# Fitting a nanobody to a cyanobacterial nucleotidyltransferase

This site on a Cyanophyceae nucleotidyltransferase combines a hydrophobic patch on a helix with neighbouring acids and amides. A nanobody has to cover the nonpolar surface while finding partners for the polar groups it shields from water.

Target sequence: MIGIHKTPSLTADTILESLREMFPQIQKQYQISTLGILGSYVRGEATEASDIDLLIEFQPDIRFGLIAYCQLENYLSEKLGKQVDLVTKDGLKPDVGENILKEVVYL

Starting nanobody: QVQLQESGGGLVQPGGSLRLSCAASGSISSRTYVGWYRQAPGKQREPVAISKSNGSPIYAEPVKGRFTISRDNAQNKVYLQMNSLKPEDTAVYYCWLMKFLDPGESWGQGTQVTVSS

The predicted pose of the binder on its target:
């Protein structure tokens, strides 16, 4: 037993790797069009207190219930080991949303 | 299992207001999803409002600007302020809850809201 072992840091790259592994299943189950990471992790400003901000778009004409939205957010939080804030394009303010969209890293 | 009890329903005229309350038997934390659904006669239960663990509440389109969800985690209560009520808001309103990392969800028994002259 060595006294200290290293655990991988949670970074934008490790988050993307985890999401890519999950994506085929969740894309089919939740009819996801696109998924990307934004916010403090993309800017390299994340702390241990930071939530993982994900931008999601669903396929057109989906009648996706709000419970399913919460279930997906909860599932992603569990699998990534940190709280996820799942945001849609409609949830971004128009004047701020354009700048935020430039930073998004898509799967 | 958390038990939920709604109150505050009743008969109100169009344009009126009601405030629904939902008391939870267990603790509500910042990570708990809470919300309101409604079911009109002959229709499927539909979402009204959800207060998720982070971010702004989510509202169904027909109620945006008229309804406001709020929560008091210290008192284990969830509220729905309903303003500018319309006859089409007539329904049984159900409180709903889902805990973080718990696949189960809890529903209240419902409270009747009737909007009529």
């Amino acid at each position: 037993m060595i006294g200290i072992h290293k655990t991988p840091s949670l970074t934008a790259d490790t988050i993307l790797e985890s999401l890519r592994e999950m994506f085929p299943q969740i894309q089919k189950q939740y009819q996801i069009s696109t998924l990307g990471i934004l916010g403090s992790y993309v800017r390299g400003e994340a702390t241990e207190a930071s939530d993982i901000d994900l931008l999601i778009e669903f396929q057109p004409d989906i009648r996706f219930g709000l419970i399913a939205y919460c279930q997906l957010e909860n599932y992603l939080s569990e699998k990534l080991g940190k709280q996820v804030d799942l945001v849609t394009k409609d949830g971004l303010k128009p004047d701020v949303g354009e700048n935020i969209l430039k930073e998004v890293v898509y799967l | 299992q958390v038990q939920l009890q709604e109150s505050g329903g009743g008969l109100v005229q169009p344009g009126g207001s009601l405030r629904l309350s939902c008391a939870a038997s267990g603790s509500i934390s910042s990570r708990t999803y809470v919300g309101w659904y409604r079911q009109a006669p002959g229709k499927q239960r539909e979402p009204v409002a959800i207060s998720k663990s982070n971010g702004s509440p989510i509202y169904a389109e027909p109620v945006k600007g008229r309804f406001t969800i709020s929560r008091d985690n210290a008192q284990n209560k969830v509220y729905l302020q309903m303003n500018s009520l319309k006859p089409e808001d007539t329904a049984v309103y159900y409180c709903w809850l889902m805990k973080f990392l718990d696949p189960g969800e809890s529903w209240g028994q419902g409270t009747q809201v009737t909007v009529s002259s």

All structures and binding effects here are computed, not measured. Numbering is sequential along each chain and follows no antibody scheme. Residues belong to the binder unless marked as the target's. Each design builds on the working design, the best so far.

## The polar rim and the hydrophobic patch

The first design changes Arg31 to Tyr in CDR1 and Asn54 to Glu in CDR2. Arg31 hydrogen-bonds to target Gln83, while Asn54 bonds to target Asp51 and rests against target Gln83 and Asp85. With these replacements, the binder likely ranks below the starting nanobody. No reliable binding mode emerges. Glutamate may repel the nearby acids, though either replacement could be responsible.

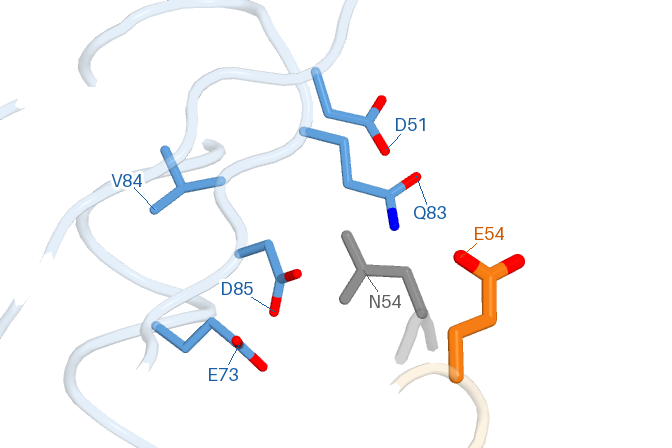
Asn54 to Glu, with the old side chain gray, the new one orange, and target Asp51, Glu73, Gln83, Val84 and Asp85 blue. Dashes in these pictures mark polar contacts in a single prediction; a bond that most other predictions lack is treated as absent in the text.

Next come Ile50 to Leu in CDR2 and Glu105 to Asp in CDR3. Ile50 lies against target Leu66 and Cys70, and Glu105 against target Ile67. Predicted binding improves, and both replacements enter the working design. Leu50 keeps the same partners, while Asp105 only grazes target Ile67. Leucine's branching may suit the patch better, but the two effects are not separated.

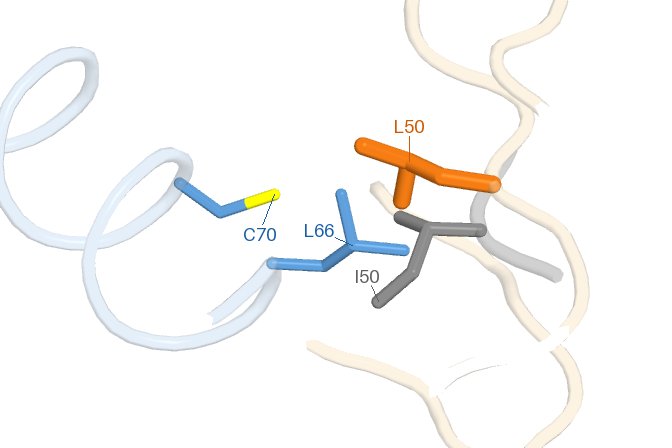
Ile50 to Leu beside target Leu66 and Cys70.

## CDR3 and its neighbours along the helix

Lys99 to Ile alters a CDR3 residue that just brushes target Asn74. The model says the interface is about as strong as before, so Lys99 stays. Isoleucine makes equally little contact, which suggests that this side chain contributes little.

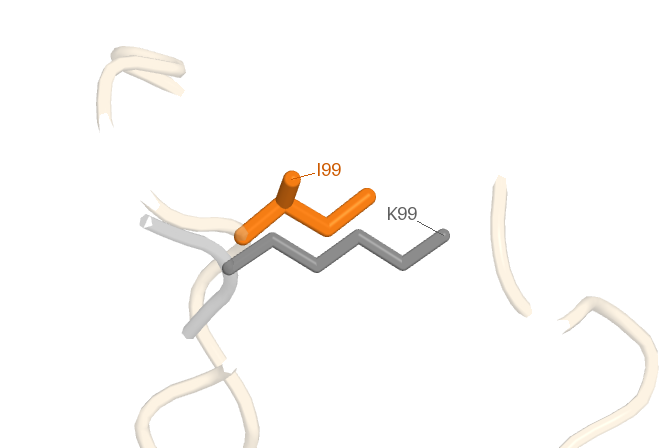
Lys99 to Ile, with no target residue near enough to draw.

Another design pairs Asn54 to Ser with Met98 to Leu in CDR3. Asn54 contacts target Asp51 and Asp85, and Met98 leans on target Gln71. This binder likely ranks alongside the working design and is not adopted. Ser54 hydrogen-bonds to target Asp85 and Leu98 covers target Cys70, Gln71 and Asn74, but Lys52 loses its bond to the backbone of target Leu86. Gains and losses may cancel.

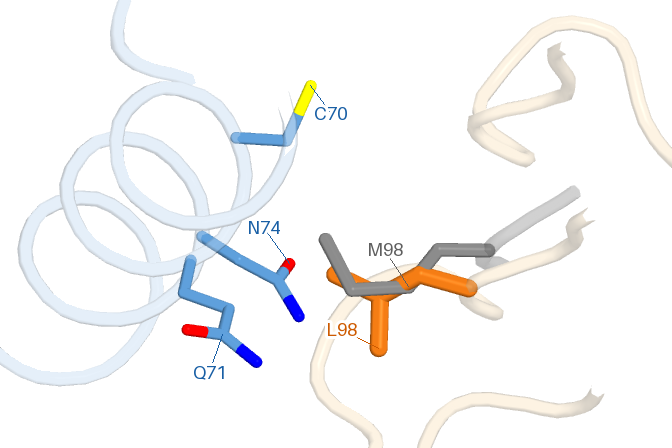
Met98 to Leu among target Cys70, Gln71 and Asn74.

Leu50 to Gln comes with Phe100 to Tyr in CDR3. The leucine touches target Leu66 and Cys70, the phenylalanine target Ser77 and Gln83. Predicted binding suffers, and the pair is dropped. Both new residues keep those partners, and Tyr100 adds a hydrogen bond to the backbone of target Gln83. The contacts do not explain the decline, though burying a polar amide against the hydrophobic patch could be costly.

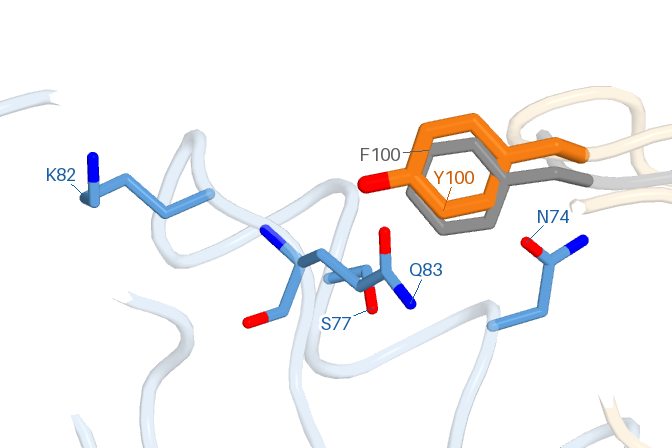
Phe100 to Tyr near target Asn74, Ser77, Lys82 and Gln83.

The next replacements are Ser56 to Tyr in CDR2 and Leu101 to Tyr in CDR3. Ser56 has no lasting contact, while Leu101 touches target Glu78 and bonds through its backbone to target Asn74. The model leaves interface strength about the same, and neither is kept. Tyr56 finds no steady partner. Tyr101 adds packing and hydrogen bonds to the target backbone at Ser77, Gly81 and Lys82, but such bonds may merely replace those made with water.

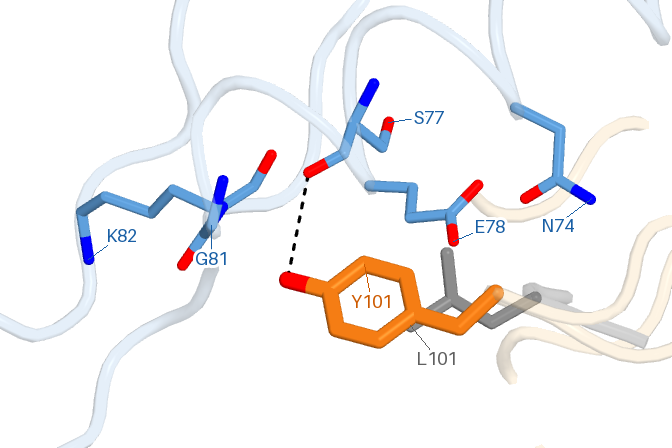
Leu101 to Tyr with target Asn74, Ser77, Glu78, Gly81 and Lys82.

## The centre of the helical face

Leu50 to Tyr and Met98 to His change residues that sit on target Leu66 and Cys70, and on target Gln71, respectively. With both, the binder likely ranks far below the working design, which stands. The model cannot place it reliably. Tyrosine may crowd the patch, and histidine may pack less readily than flexible methionine.

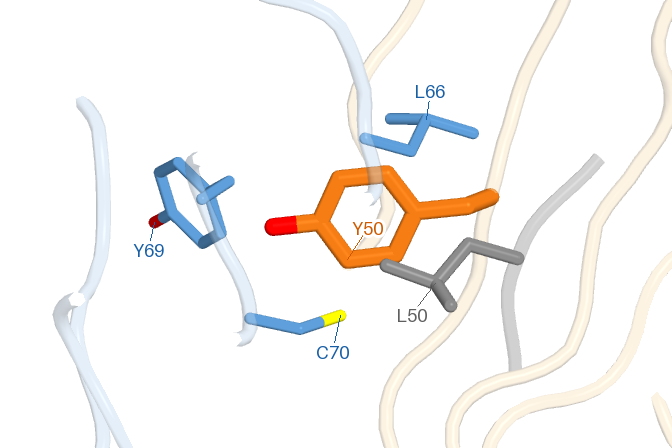
Leu50 to Tyr beside target Leu66, Tyr69 and Cys70.

Tyr33 to Phe in CDR1 accompanies Asp105 to Ser. Tyr33 lies across target Cys70, Glu73 and Asn74 and hydrogen-bonds to that glutamate, while Asp105 skims target Ile67. Predicted binding is essentially unaffected, and the working design is retained. Phe33 keeps the packing without the hydrogen bond, and Ser105 remains marginal. The ring at position 33 therefore seems to matter more than its hydroxyl.

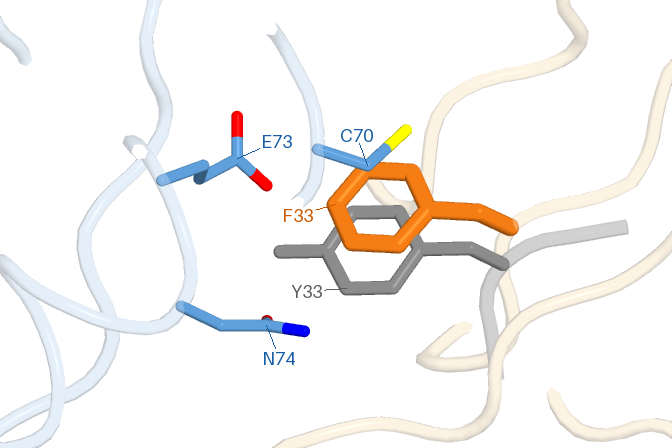
Tyr33 to Phe against target Cys70, Glu73 and Asn74.

## The rim around target Gln83 and Asp85

Arg31 to His is combined with Phe100 to Ser. In the working design, Arg31 only just reaches target Gln83, while Phe100 covers target Ser77 and Gln83. The model says the pair weakens the interface, so it is set aside. His31 has no stable contact, and Ser100 bonds through its backbone to target Asn74 but lacks the ring's packing. Framework residues Tyr37 and Trp107 also stop packing against target Ile67. Lost coverage is a plausible cause, with either replacement contributing.

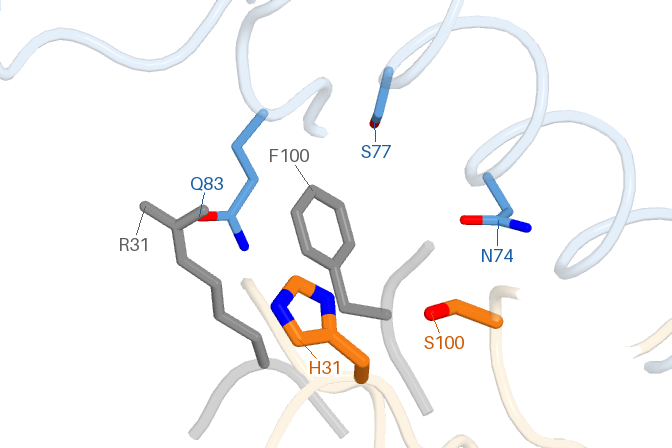
Phe100 to Ser and Arg31 to His with target Asn74, Ser77 and Gln83.

Asn54 to Asp, alone, changes the amide that hydrogen-bonds to target Asp51 and touches target Asp85. The binder likely ranks far below the working design, so Asn54 stays. No dependable complex is predicted. Aspartate is nearly the same size as asparagine, which points to repulsion from the target's acids. That also fits the earlier designs carrying glutamate and neutral serine here.

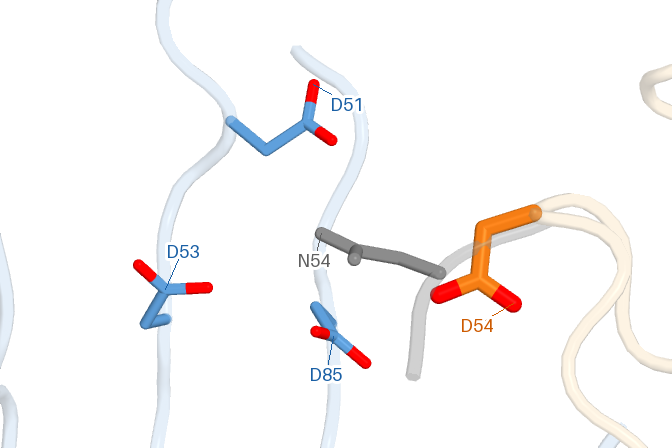
Asn54 to Asp near target Asp51, Asp53 and Asp85.

Arg31 to Tyr, also alone, replaces the side chain that lightly touches target Gln83. Predicted binding suffers greatly, and Arg31 is retained. The model settles on no trustworthy pose, and so light a contact does not explain the effect. Arginine's charge may complement this acidic site, or a ring may fit poorly. Either would agree with the histidine design.

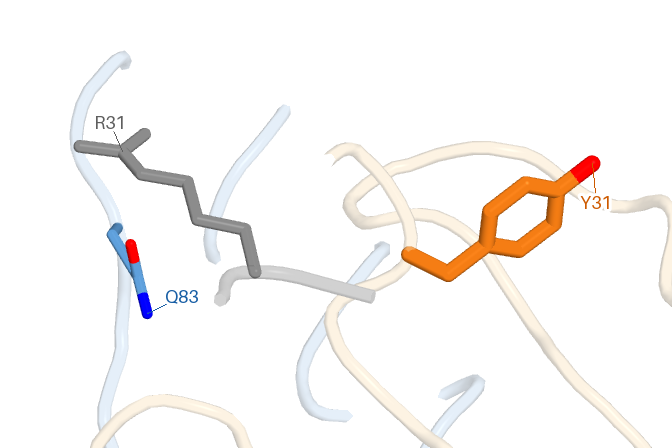
Arg31 to Tyr near target Gln83, with the variant laid onto the earlier design's pose.

## Packing sites from end to end of the helix

Leu50 to Tyr now appears with Leu101 to Asn. Leu50 meets target Leu66 and Cys70, while Leu101 touches target Glu78 and makes a backbone bond to target Asn74. The model says the interface weakens, and neither is kept. The pose is too uncertain to assign contacts. Both designs with Tyr50 fare poorly, suggesting limited room there, although neither isolates it.

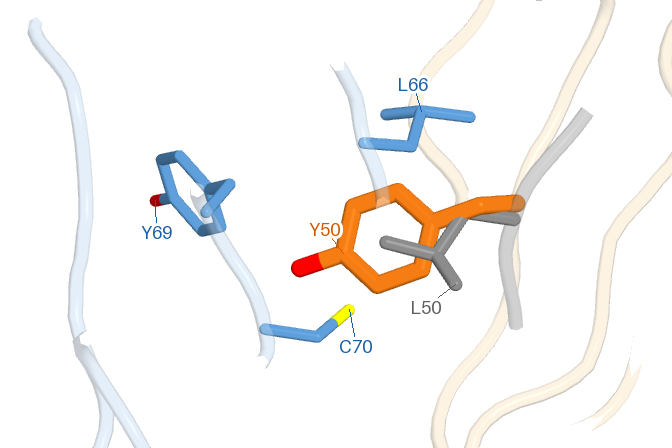
Leu50 to Tyr with target Leu66, Tyr69 and Cys70.

Phe100 to Tyr, by itself, adds a hydroxyl to the ring lying on target Ser77 and Gln83. The binder likely ranks above the working design and takes its place. Tyr100 keeps that packing, while Met98 and the Lys99 backbone gain contact with target Asn74. Some contacts lapse, including the bond from Asn54 to target Asp51. The hydroxyl may suit this polar edge and help seat CDR3. This result also implicates Gln50 in the earlier design that combined it with Tyr100.

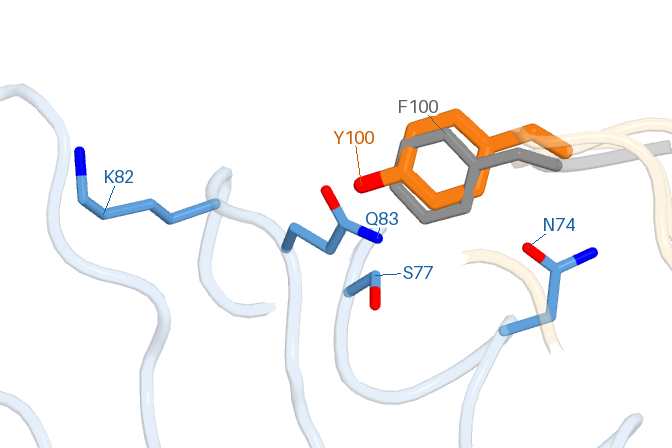
Phe100 to Tyr beside target Asn74, Ser77, Lys82 and Gln83.

Tyr33 to Trp is paired with Leu101 to Tyr. Tyr33 spans target Cys70, Glu73 and Asn74, and Leu101 contacts target Asn74, Ser77 and Glu78. Predicted binding falls sharply, so the pair is discarded. No credible arrangement emerges. Since Tyr101 is tolerated in an earlier design, the likelier cause is tryptophan's bulk at the centre of the interface.

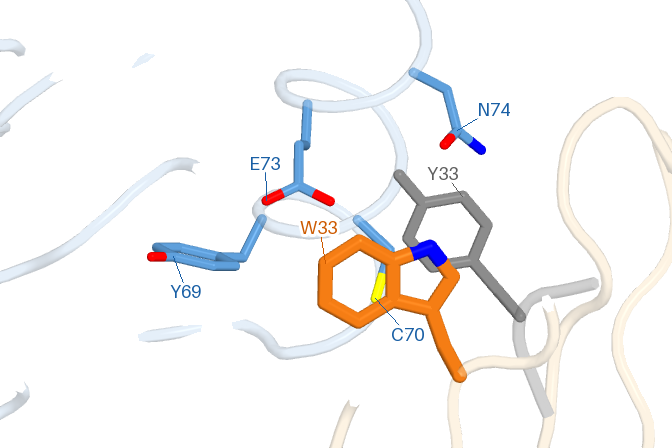
Tyr33 to Trp among target Tyr69, Cys70, Glu73 and Asn74.

## The patch at target Leu66 and Ile67

Ser29 to Thr in CDR1 comes with Leu50 to Ile. Ser29 has no persistent partner, and Leu50 now rests on target Leu66. The modelled interface weakens, and the working design stands. Thr29 remains unengaged, while Ile50 touches target Leu66 and Cys70. The contacts offer no clear explanation, but a preference for leucine's shape would fit both this design and the earlier opposite exchange.

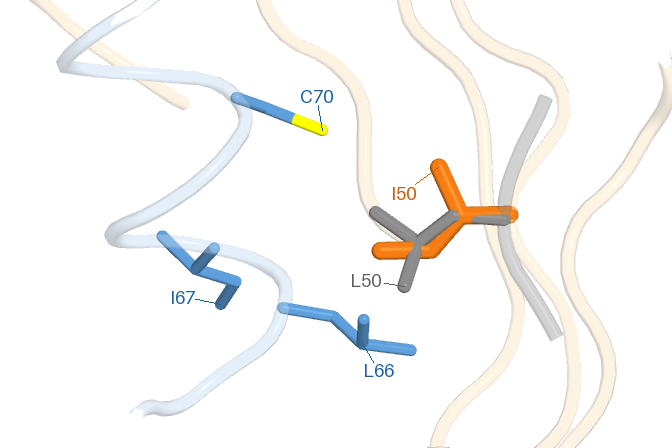
Leu50 to Ile near target Leu66, Ile67 and Cys70.

Ile58 to Phe in CDR2 joins Gly104 to Asp in CDR3. Ile58 touches target Leu66, while Gly104 makes no regular contact. With these, the binder likely ranks above the working design, and both are carried forward. Phe58 lies against target Leu66 and Asp104 has no steady partner. Pro47 loses contact with that leucine, and Tyr37 loses its bond to the backbone of target Ile67. The larger ring may cover the patch better, though aspartate could also help by restricting the loop.

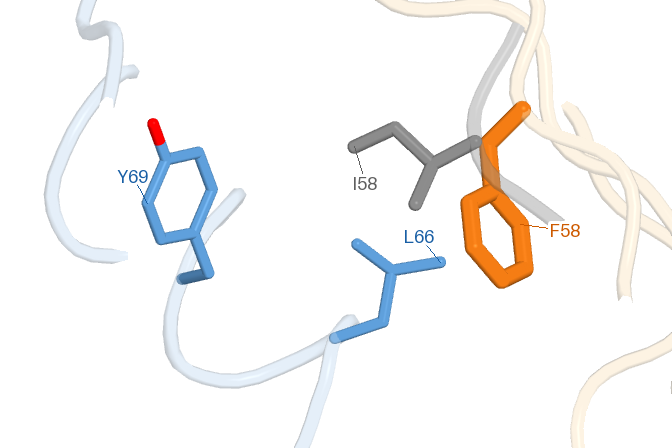
Ile58 to Phe beside target Leu66 and Tyr69.

Tyr33 to Met is combined with Trp96 to Phe in CDR3. Tyr33 covers target Cys70, Glu73 and Asn74, and Trp96 presses on target Ile67. Predicted binding suffers severely, and neither is adopted. The complex cannot be modelled with confidence. Removing one ring and shrinking another may leave the centre poorly filled.

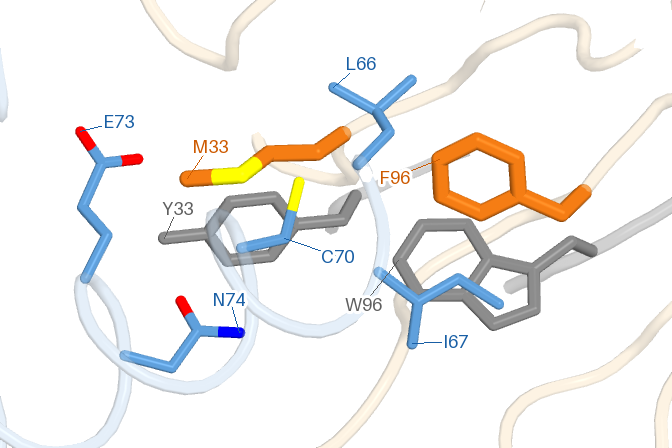
Tyr33 to Met and Trp96 to Phe with target Leu66, Ile67, Cys70, Glu73 and Asn74.

## The whole interface

The best design carries Ile50 to Leu, Ile58 to Phe, Phe100 to Tyr, Gly104 to Asp and Glu105 to Asp. It is predicted to bind far better than the starting nanobody, with a confidently modelled interface.

Final sequence: QVQLQESGGGLVQPGGSLRLSCAASGSISSRTYVGWYRQAPGKQREPVALSKSNGSPFYAEPVKGRFTISRDNAQNKVYLQMNSLKPEDTAVYYCWLMKYLDPDDSWGQGTQVTVSS

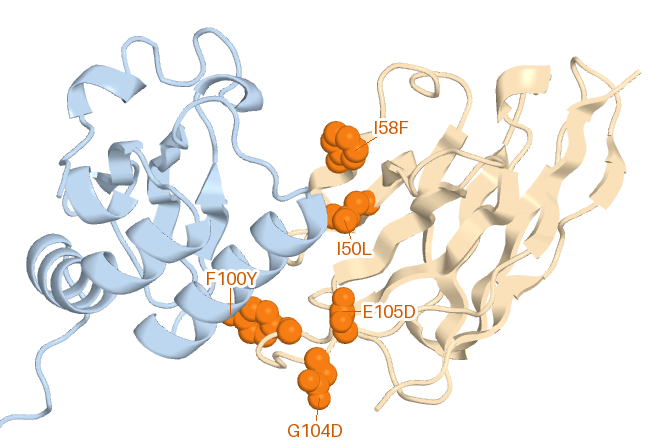
The final complex, with the target pale blue, the binder pale orange and side chains that differ from the start as orange spheres.

The predictions favor nonpolar cover over target Leu66, Ile67 and Cys70, supplied by Leu50, Phe58, Trp96, Met98 and the framework's Tyr37 and Trp107. At the centre they favor a tyrosine-sized ring at position 33, with the CDR3 backbone hydrogen-bonding to target Asn74. Tyrosine suits position 100, against target Ser77 and Gln83, and is the only retained replacement tested alone.

On the polar rim, the favored arrangement keeps Arg31 and Ser53 bonded to target Gln83, Lys52 in salt bridges with target Glu73 and Asp85, and a small neutral polar residue at 54. Positions 56, 99 and 105 appear tolerant of the replacements tried.

The predictions argue most directly against an acid at 54 and tyrosine at 31. Paired replacements also caution against glutamine, tyrosine or isoleucine at 50, tryptophan or methionine at 33, and smaller side chains at 96 or 100.